Fitting a minibinder to a surface of mixed chemistry

This site mixes charged side chains, polar backbone groups and greasy patches across strands, loops and helices. A binder has to cover nonpolar surface while replacing the hydrogen bonds that polar groups give up when water leaves. The target is 1-(5-phosphoribosyl)-5-((5-phosphoribosylamino)methylideneamino)imidazole-4-carboxamide isomerase from Pseudomonadota, possibly just one domain of it. All structures and outcomes here come from computation, and none from measurement.

Target sequence: MKNTAPTKVHLHKKSKILNIAFAHKSYQLPAEFLRVHSPSAEAQGYDQVVLVTGKMDVGIKELELSGNYGIRITFDDGHDTGIFTWNYLADLGENQKALWDTYLKKLEEENQSRDPHTQPLFFTPQSP

The starting binder has 90 residues, with two helices and a tail at the interface: QEEEEKEEKAFLRRILEILKMMKEILQIQYQQLQRILEENEDDEEIREFTMRIMKMIRRMYFYLYDKARQVYYELSTSMGDDEEMDLNQQ

Structure prediction before any mutation:
């Protein structure tokens, strides 16, 4: 609806959570959630829907204001083409659980994983 | 007040340690089930059952991973220990 700027944007790098507060509500958006829902040229360059996998350890490296309508998020996997408008961030926050459940279902249906390793083994790096 | 916050933080730290230990246990169990798959090449029923259990273990692992991240976030915000960026002054 309106593209209203938040009152605060706080990035928590260690926990990998973006805390974004609007006038009436705040959201806690994990970096992985933002990464797999990034409005990127990757999605536009291929058959509309690309299932992003292997991002469970991704973090946010940088945030930059993009005009007065959103932020560009640079992830530590090198993805930096996503500009998240304030409206989109609010939509992500409002639909966070439903979008996440849908994502997990798609991963299962396509036999894919959030684990960044080449095999589906759990010799993973340390996590919090 | 202050004592209640200290006790809550101590509780959250214990929960985080338990979640991390459970994740490690699930990783070990998953590896052991992979051996059962290798040892039972000729028994398709055992293999299918074992693969279903491994799938459940993987789901539990990711649930615990996400839960641990949330607990860690709650600890970090109450302690001010997380690195923060504030865009309002930029």
């Amino acid at each position: 609806m309106k593209n209203t700027a938040p009152t605060k944007v706080h990035l928590h790098k260690k926990s990998k959570i973006l805390n974004i507060a609007f006038a009436h509500k705040s959201y806690q958006l994990p970096a992985e959630f933002l990464r797999v829902h990034s409005p990127s040229a990757e999605a536009q360059g291929y058959d509309q829907v690309v299932l992003v996998t292997g991002k469970m350890d991704v973090g946010i490296k940088e945030l930059e204001l993009s005009g007065n309508y959103g932020i560009r998020i640079t992830f530590d996997d090198g993805h930096d083409t996503g500009i998240f408008t304030w409206n989109y961030l609010a939509d992500l926050g409002e639909n966070q659980k439903a979008l996440w459940d849908t994502y997990l279902k798609k991963l299962e249906e396509e036999n894919q994983s959030r684990d960044p390793h080449t095999q589906p083994l759990f010799f993973t790096p340390q996590s919090p | 007040q202050e004592e209640e916050e200290k006790e809550e933080k101590a509780f959250l730290r214990r929960i985080l340690e338990i979640l991390k230990m459970m994740k490690e246990i699930l990783q070990i169990q998953y590896q052991q089930l992979q051996r059962i798959l290798e040892e039972n090449e000729d028994d398709e029923e055992i293999r299918e059952f074992t693969m279903r259990i491994m799938k459940m273990i993987r789901r539990m692992y990711f649930y615990l991973y996400d839960k641990a991240r949330q607990v860690y976030y709650e600890l970090s915000t109450s302690m001010g220990d997380d690195e923060e960026m504030d865009l309002n002054q930029q």

Each design adds mutations to the parent, the best binder so far, and is compared with it.

1. Q: What follows from Tyr65Asn and Tyr73Ala in helix 2, with Asp81Glu in the tail? A: Predicted affinity is far lower, and the parent stays. In the parent, Tyr65 lies against the target's Met56 and hydrogen-bonds to its backbone and to Asp57. Tyr73 covers the target's His12, Ser15, Ile17 and Gln28 and bonds to Asn19, while the backbone of binder Asp81 bonds to target Lys14. The mutant cannot be placed reliably. Removing two rings that supply both surface and polar bonds is a likely cause.

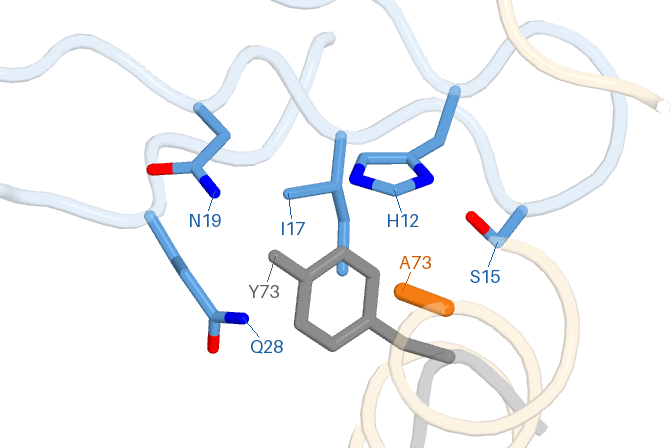
Tyr73Ala beside target His12, Ser15, Ile17, Asn19 and Gln28, with the old side chain gray, the new one orange and the target's residues blue. Each close-up shows one of several predicted models, with close polar atoms joined by dashes; the text goes by what most predictions agree on, which may be fewer bonds.

2. Q: How do Arg59Asn and Tyr73Ala, both in helix 2, fare? A: They give a predicted loss and are dropped. Arg59 forms a salt bridge with the target's Glu108, which short, neutral asparagine cannot reproduce. Alanine leaves only a methyl group where the Tyr73 ring spans target His12 and Ile17. Either could matter, and the mutant's position is too uncertain to tell.

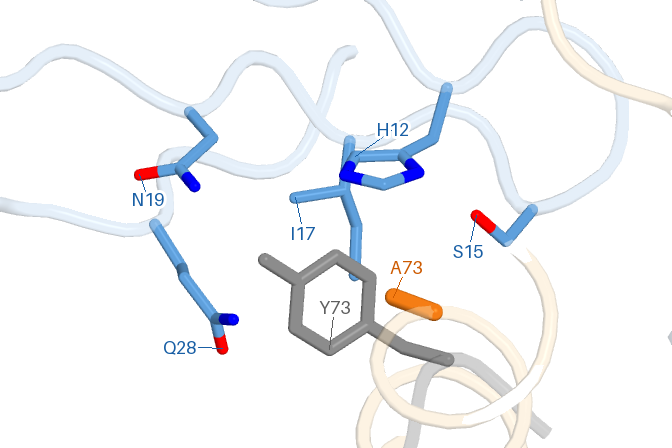
Tyr73Ala with target His12, Ser15, Ile17, Asn19 and Gln28.

3. Q: What about Leu16Lys in helix 1 with Arg69Leu in helix 2? A: Predicted affinity is lower, so the parent stands. Leu16 has no lasting contact with the target. Arg69 rests against the target's Lys16 and Ile17 and bonds to the backbone at Ser15 and Met56. Leucine has no side-chain donors for those bonds, a plausible cost, although no dependable model of the complex confirms it.

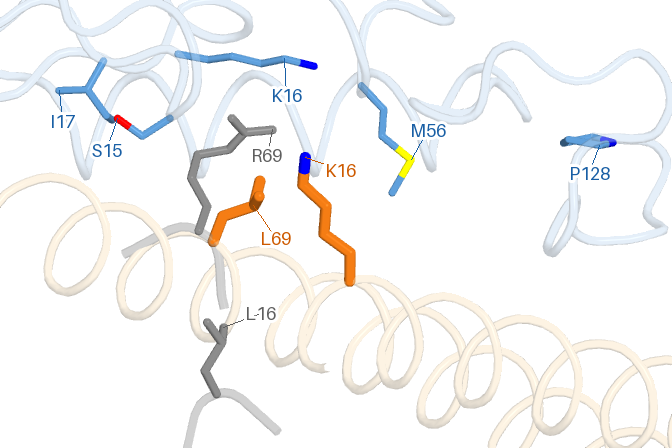
Arg69Leu and Leu16Lys, with target Ser15, Lys16, Ile17, Met56 and Pro128.

4. Q: What happens with Gln27Pro in helix 1, plus Arg58Lys and Asp66Lys in helix 2? A: The predicted loss is large, and none is kept. Gln27 and Arg58 only graze the target, at Phe123 and Pro120 respectively. Asp66 sits near the target's like-charged Glu32 but pairs with Arg114, so lysine would exchange one repulsion for another. Proline may also distort the helix. With no trustworthy placement of the mutant, both remain inferences.

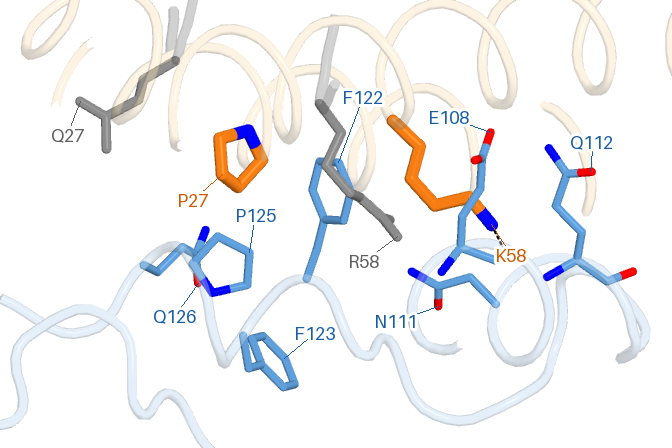
Arg58Lys and Gln27Pro, with target Glu108, Phe122, Phe123 and neighbours.

5. Q: How does Gln31Glu in helix 1 combine with Tyr73Thr in helix 2? A: Predicted affinity is lower, and the parent remains. Gln31 touches the target's Phe123, a nonpolar neighbour with little to offer a negative charge. Threonine retains a hydroxyl but probably lacks the reach of Tyr73 toward target Asn19, as well as its broad ring. The mutant's binding position is unresolved.

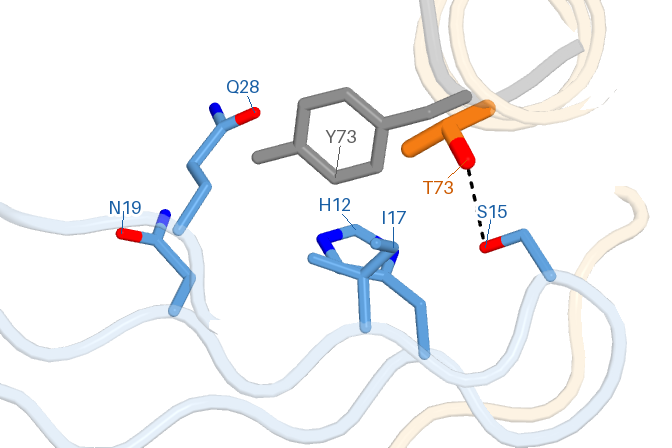
Tyr73Thr with target His12, Ser15, Ile17, Asn19 and Gln28.

6. Q: What comes of Met51His in helix 2, with Asp86Pro and Asn88Ile in the tail? A: This is a predicted gain, and it becomes the parent. Position 51 makes no steady contact either way, and Pro86 meets the target's His10 as aspartate did. Where Asn88 was unengaged, Ile88 lies against target Pro6 through Val9, Leu65 and Trp86, and pairs its backbone with Val9. Binder Gln89 and Gln90 add bonds to target His10 and Thr7, respectively. Isoleucine is greasy and favors extended backbones, so it may secure the tail along this strand, though it is not tested alone.

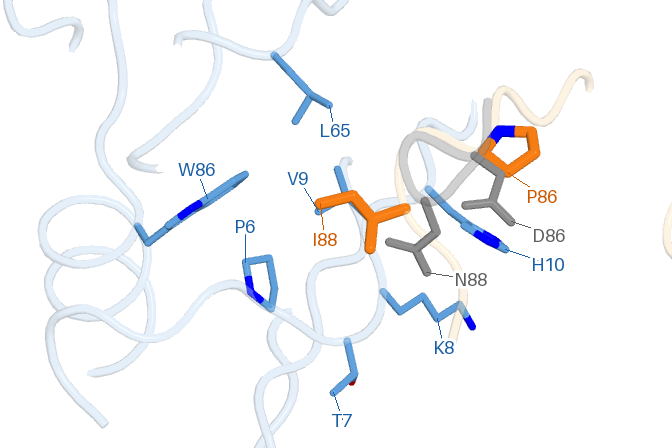
Asn88Ile and Asp86Pro, with target Pro6 through His10, Leu65 and Trp86.

7. Q: Where do Phe62Ile in helix 2 and Glu83Asp in the tail lead? A: To lower predicted affinity, so neither is retained. Phe62 touches the target's Met56 and Asp115; isoleucine touches Met56 and Arg114, and binder Tyr61 also reaches Met56. Asp83 keeps glutamate's contacts with target Lys13 and Lys14, including the backbone pairing with Lys13. Losing the flat ring may be the cost, but the contacts do not settle it.

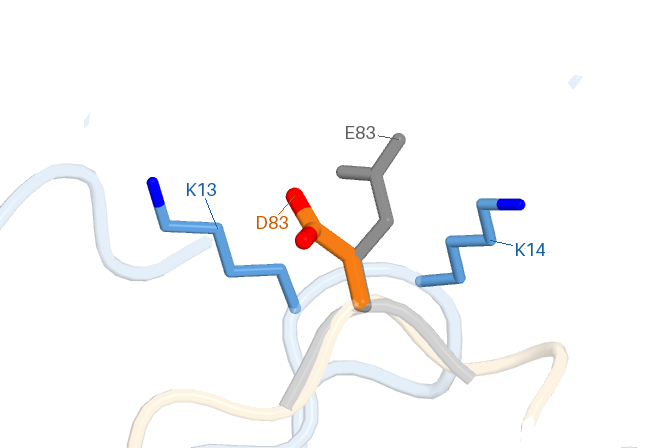
Glu83Asp with target Lys13 and Lys14.

8. Q: What is the effect of Gln70Met in helix 2 and Glu84Asp in the tail? A: Predicted affinity is higher, and both pass into the new parent. Position 70 trades a hydrogen bond to the target's Gln28 for nonpolar contact with Ile17, a natural partner for methionine. Position 84 moves from touching target His12 to hydrogen-bonding with His10. Together these seem to outweigh a lost salt bridge between binder Lys55 and target Glu108.

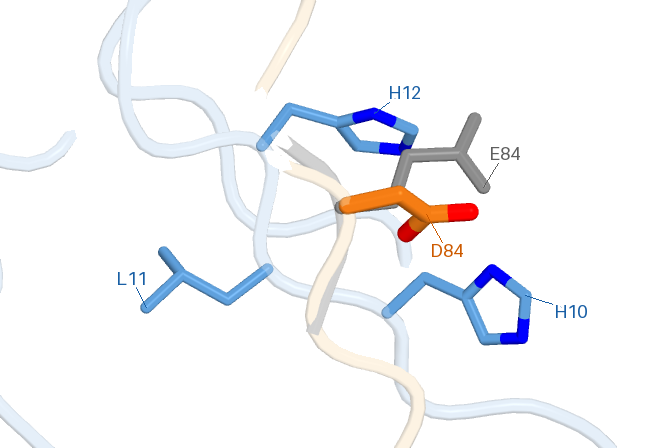
Glu84Asp with target His10, Leu11 and His12.

9. Q: How do Glu38Gln in helix 1 and Asp81Glu in the tail compare with the parent? A: Predicted affinity is about level, so the parent is kept. Position 38 has no steady target contact in either form. Glu81 gives up the backbone bond to the target's Lys14 and merely brushes it. Binder Asp82 loses its bond to target Lys13, while binder Tyr30 and Tyr61 gain contact with target Phe122. Tolerance of Asp81Glu here points toward the tyrosine mutations in design 1, although that parent differs.

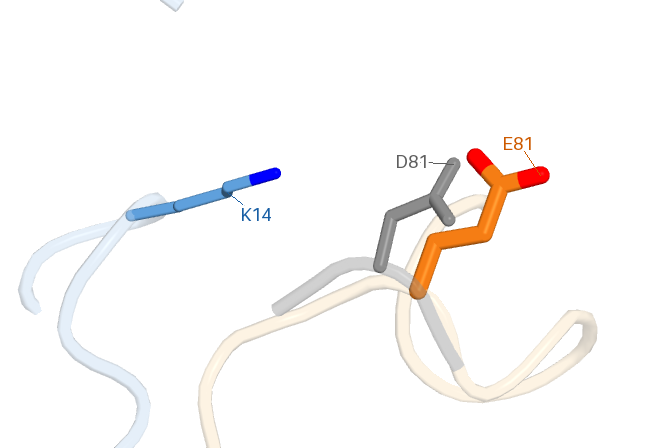
Asp81Glu with target Lys14.

10. Q: What do Lys55Leu, Tyr65His and Tyr72Ala do in helix 2? A: They bring a predicted loss and are set aside. Leu55 loses a faint contact with the target's Glu108. His65 preserves the contact and backbone bond with target Met56, but not the bond to Asp57. Tyr72 covers target Lys14 and Ser15, whereas alanine scarcely reaches Ser15. Binder Arg69 also leaves its backbone partners, target Ser15 and Met56, for Pro30 and Glu32. The smaller side chains may support this region less well.

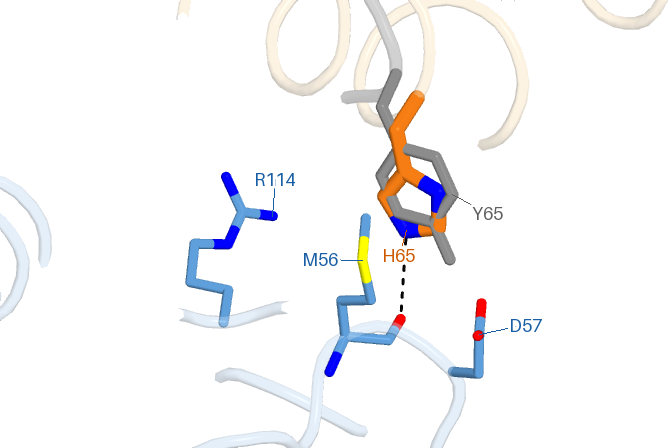
Tyr65His with target Met56, Asp57 and Arg114.

11. Q: And Glu17Arg in helix 1 together with Tyr72Ala in helix 2? A: Predicted affinity is lower, leaving the parent in place. Position 17 makes no steady contact before or after. Ala72 again uncovers the target's Lys14, and binder Arg69 again loses its bonds to target Ser15 and Met56, this time approaching the like charge of Arg114. The repetition suggests that Tyr72 both covers the target's loop and helps position Arg69, one helical turn away.

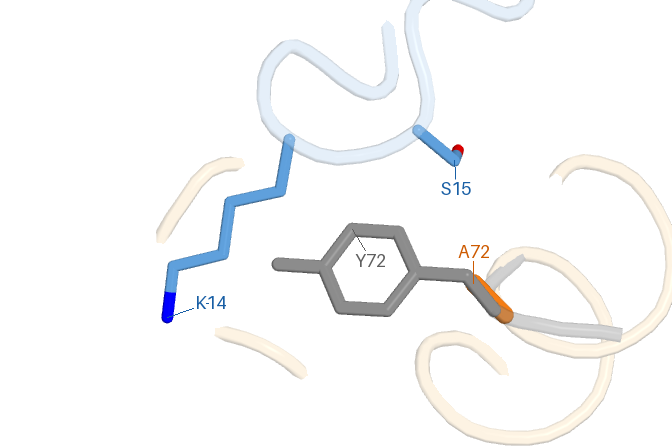
Tyr72Ala with target Lys14 and Ser15.

12. Q: What results from pairing Phe62Asn with Tyr72Ala in helix 2? A: A large predicted loss, and the pair is discarded. Asn62 still meets the target's Met56 and Arg114 but no longer Asp115, and Ala72 holds no steady contact. The binder shifts, and its Arg69 loses the bond to target Ser15. The drop exceeds those of the other Tyr72Ala designs, suggesting that a small polar amide is a poor substitute for a ring beside target Met56.

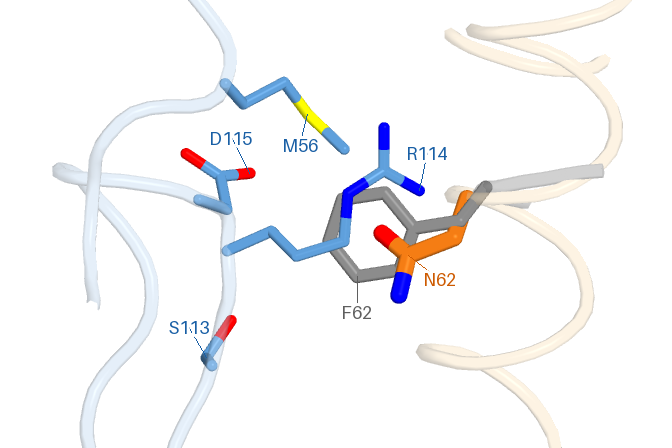
Phe62Asn with target Met56, Ser113, Arg114 and Asp115.

13. Q: How does the tail respond to Asp82Tyr and Glu83Asp? A: Predicted affinity is higher, making this the parent. Asp82 bonds to the target's backbone from Lys13 to Ser15; tyrosine gives that up and lies against His10 and His12. Position 83 switches its backbone pairing from target Lys13 to Leu11, so the tail slides along the strand. As the binder shifts, its Tyr65 and Arg69 reach target Pro128. A ring against the histidines may favor this alignment, since Glu83Asp causes no such slide in design 7, though the two mutations may cooperate.

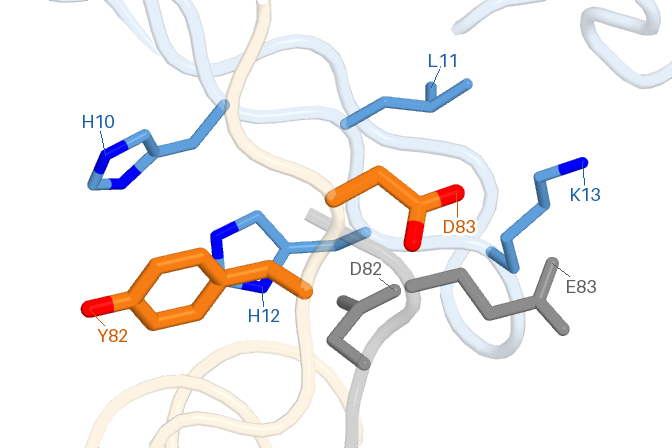
Asp82Tyr and Glu83Asp with target His10 through Lys13, the old binder overlaid on the new pose.

14. Q: What follows from Tyr73Arg in helix 2 and Gln89Leu in the tail? A: Predicted affinity is far lower, and the parent holds. Gln89 has no steady contact in this parent, whereas Tyr73 spans the target's His12, Ile17, Asn19 and Gln28 and bonds to Asn19. The mutant has no reliable placement. As long arginine fails along with short alanine and threonine, the patch probably suits a rigid, neutral ring.

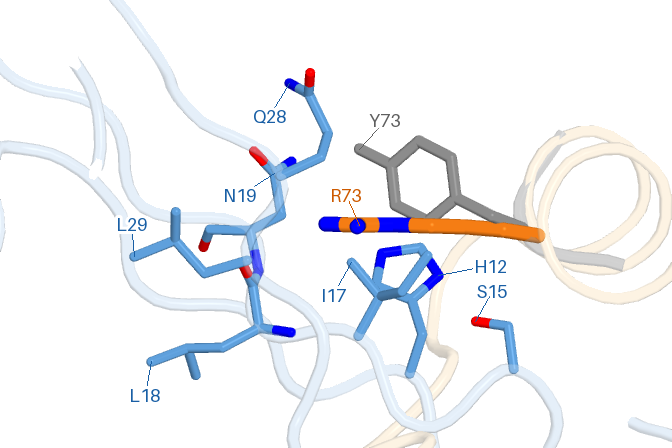
Tyr73Arg overlaid on the earlier design's pose, with target His12, Ile17, Asn19, Gln28 and neighbours.

15. Q: How do Lys67Glu and Arg69Ile fare in helix 2? A: The predicted loss is large, so both are dropped. Lys67 has no steady target partner. Arg69 now touches the target's Ser15, Ile17, Pro30 and Pro128, bonds to the Met56 backbone and pairs with Glu32, despite nearby Arg114. Isoleucine, like leucine, offers neither the charge nor the donors. That is a likely explanation, though the mutant's position is uncertain.

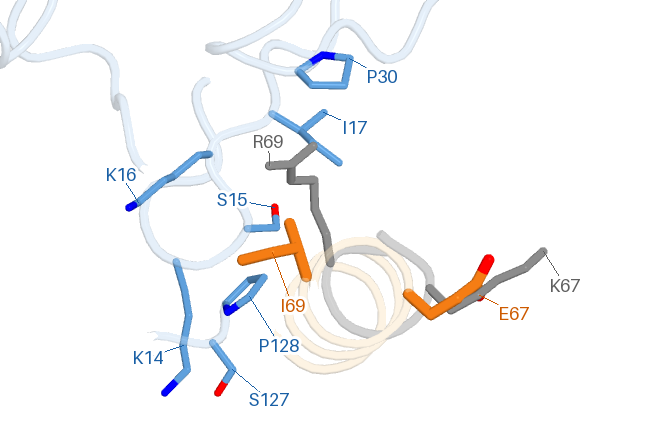
Arg69Ile and Lys67Glu overlaid on the earlier design's pose, with target Ser15, Ile17, Pro30, Pro128 and neighbours.

16. Q: What about Tyr65His in helix 2 with Tyr82Pro in the tail? A: Predicted affinity is lower, and the parent is unchanged. His65 holds the target's Met56 but loses Asp57 and Pro128, and Pro82 abandons His10 and His12. The binder moves, parting its Arg69 from the target's Met56 backbone and its Met70 from target Ile17. New bonds from binder Asp84 to those histidines apparently do not compensate.

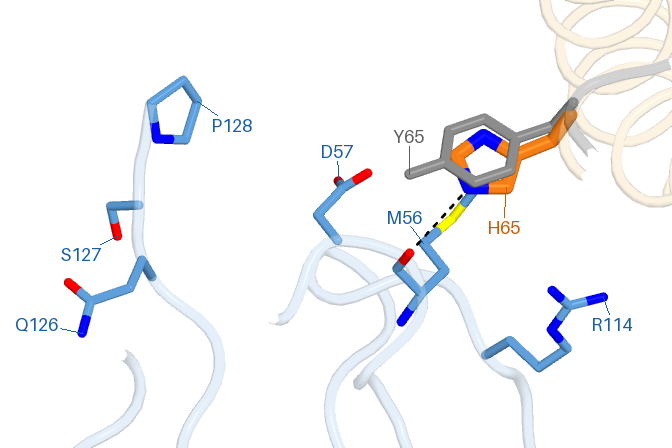
Tyr65His with target Met56, Asp57, Arg114 and Gln126 through Pro128.

17. Q: What comes of Lys23Met in helix 1 and Gln89Asp in the tail? A: A predicted loss, so neither goes forward. Position 23 exchanges glancing contact with the target's Ser127 and Pro128 for a brush with Pro125, and position 89 remains unengaged. Binder Tyr65 and Arg69 lose target Pro128, but binder Asp83 gains a salt bridge to target Lys13. These mixed changes do not clearly explain the result.

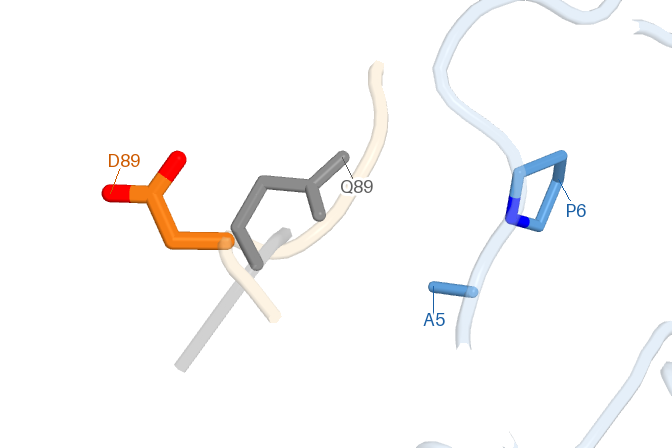
Gln89Asp with target Ala5 and Pro6.

18. Q: What do Gln27Phe in helix 1, Tyr65Phe in helix 2 and Asp81Gln in the tail achieve? A: Predicted affinity is lower, and the parent stays. Position 27 still meets the target's Phe123, and position 81 still only skims His12. Phe65 remains against target Met56 but loses the Pro128 contact and the hydrogen bonds to Asp57 and the Met56 backbone. The missing tyrosine hydroxyl is the likeliest cause.

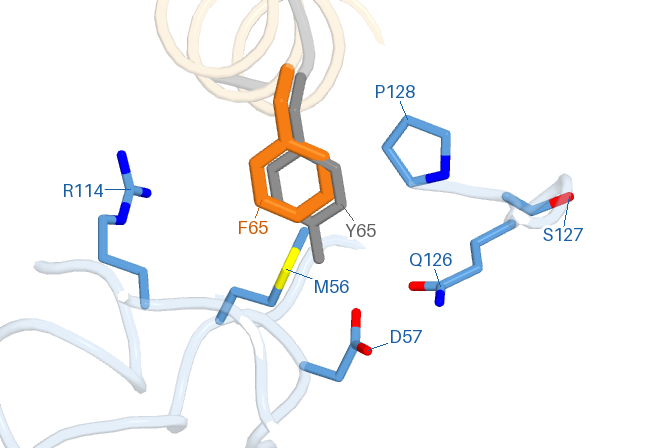
Tyr65Phe with target Met56, Asp57, Arg114 and Gln126 through Pro128.

Design 13 is the best overall, with a confidently modelled interface and far higher predicted affinity than the start. It carries Met51His, Gln70Met, Asp82Tyr, Glu83Asp, Glu84Asp, Asp86Pro and Asn88Ile.

Final sequence: QEEEEKEEKAFLRRILEILKMMKEILQIQYQQLQRILEENEDDEEIREFTHRIMKMIRRMYFYLYDKARMVYYELSTSMGDYDDMPLIQQ

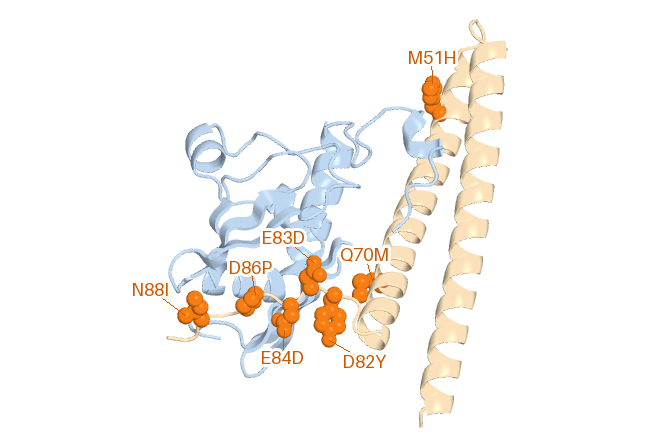
The final complex, with the target pale blue, the binder pale orange and side chains that differ from the start as orange spheres.

Mutations always come in groups here, so preferences at single positions are inferences. In helix 2, the predictions favor Phe62 against the target's Met56, Tyr65 bonding to target Met56 and Asp57, Tyr72 over target Lys14 and Ser15, and Tyr73 across target His12, Ile17 and Asn19. Between them, binder Arg69 supplies a long, charged hydrogen-bond donor and Met70 adds nonpolar contact. Binder Arg59 and Asp66 complement the target's Glu108 and Arg114, respectively.

In the tail, the predictions favor an extended chain along the target's strand. Binder Asp83 and Met85 pair their backbones with target Leu11 and Val9, and Tyr82 covers the target's histidines. After the slide, binder Leu87 rather than Ile88 lies against target Pro6 through Val9. They disfavor shrinking the aromatic side chains of helix 2, removing the Tyr65 hydroxyl, replacing Tyr73 with arginine, or making position 69 purely nonpolar.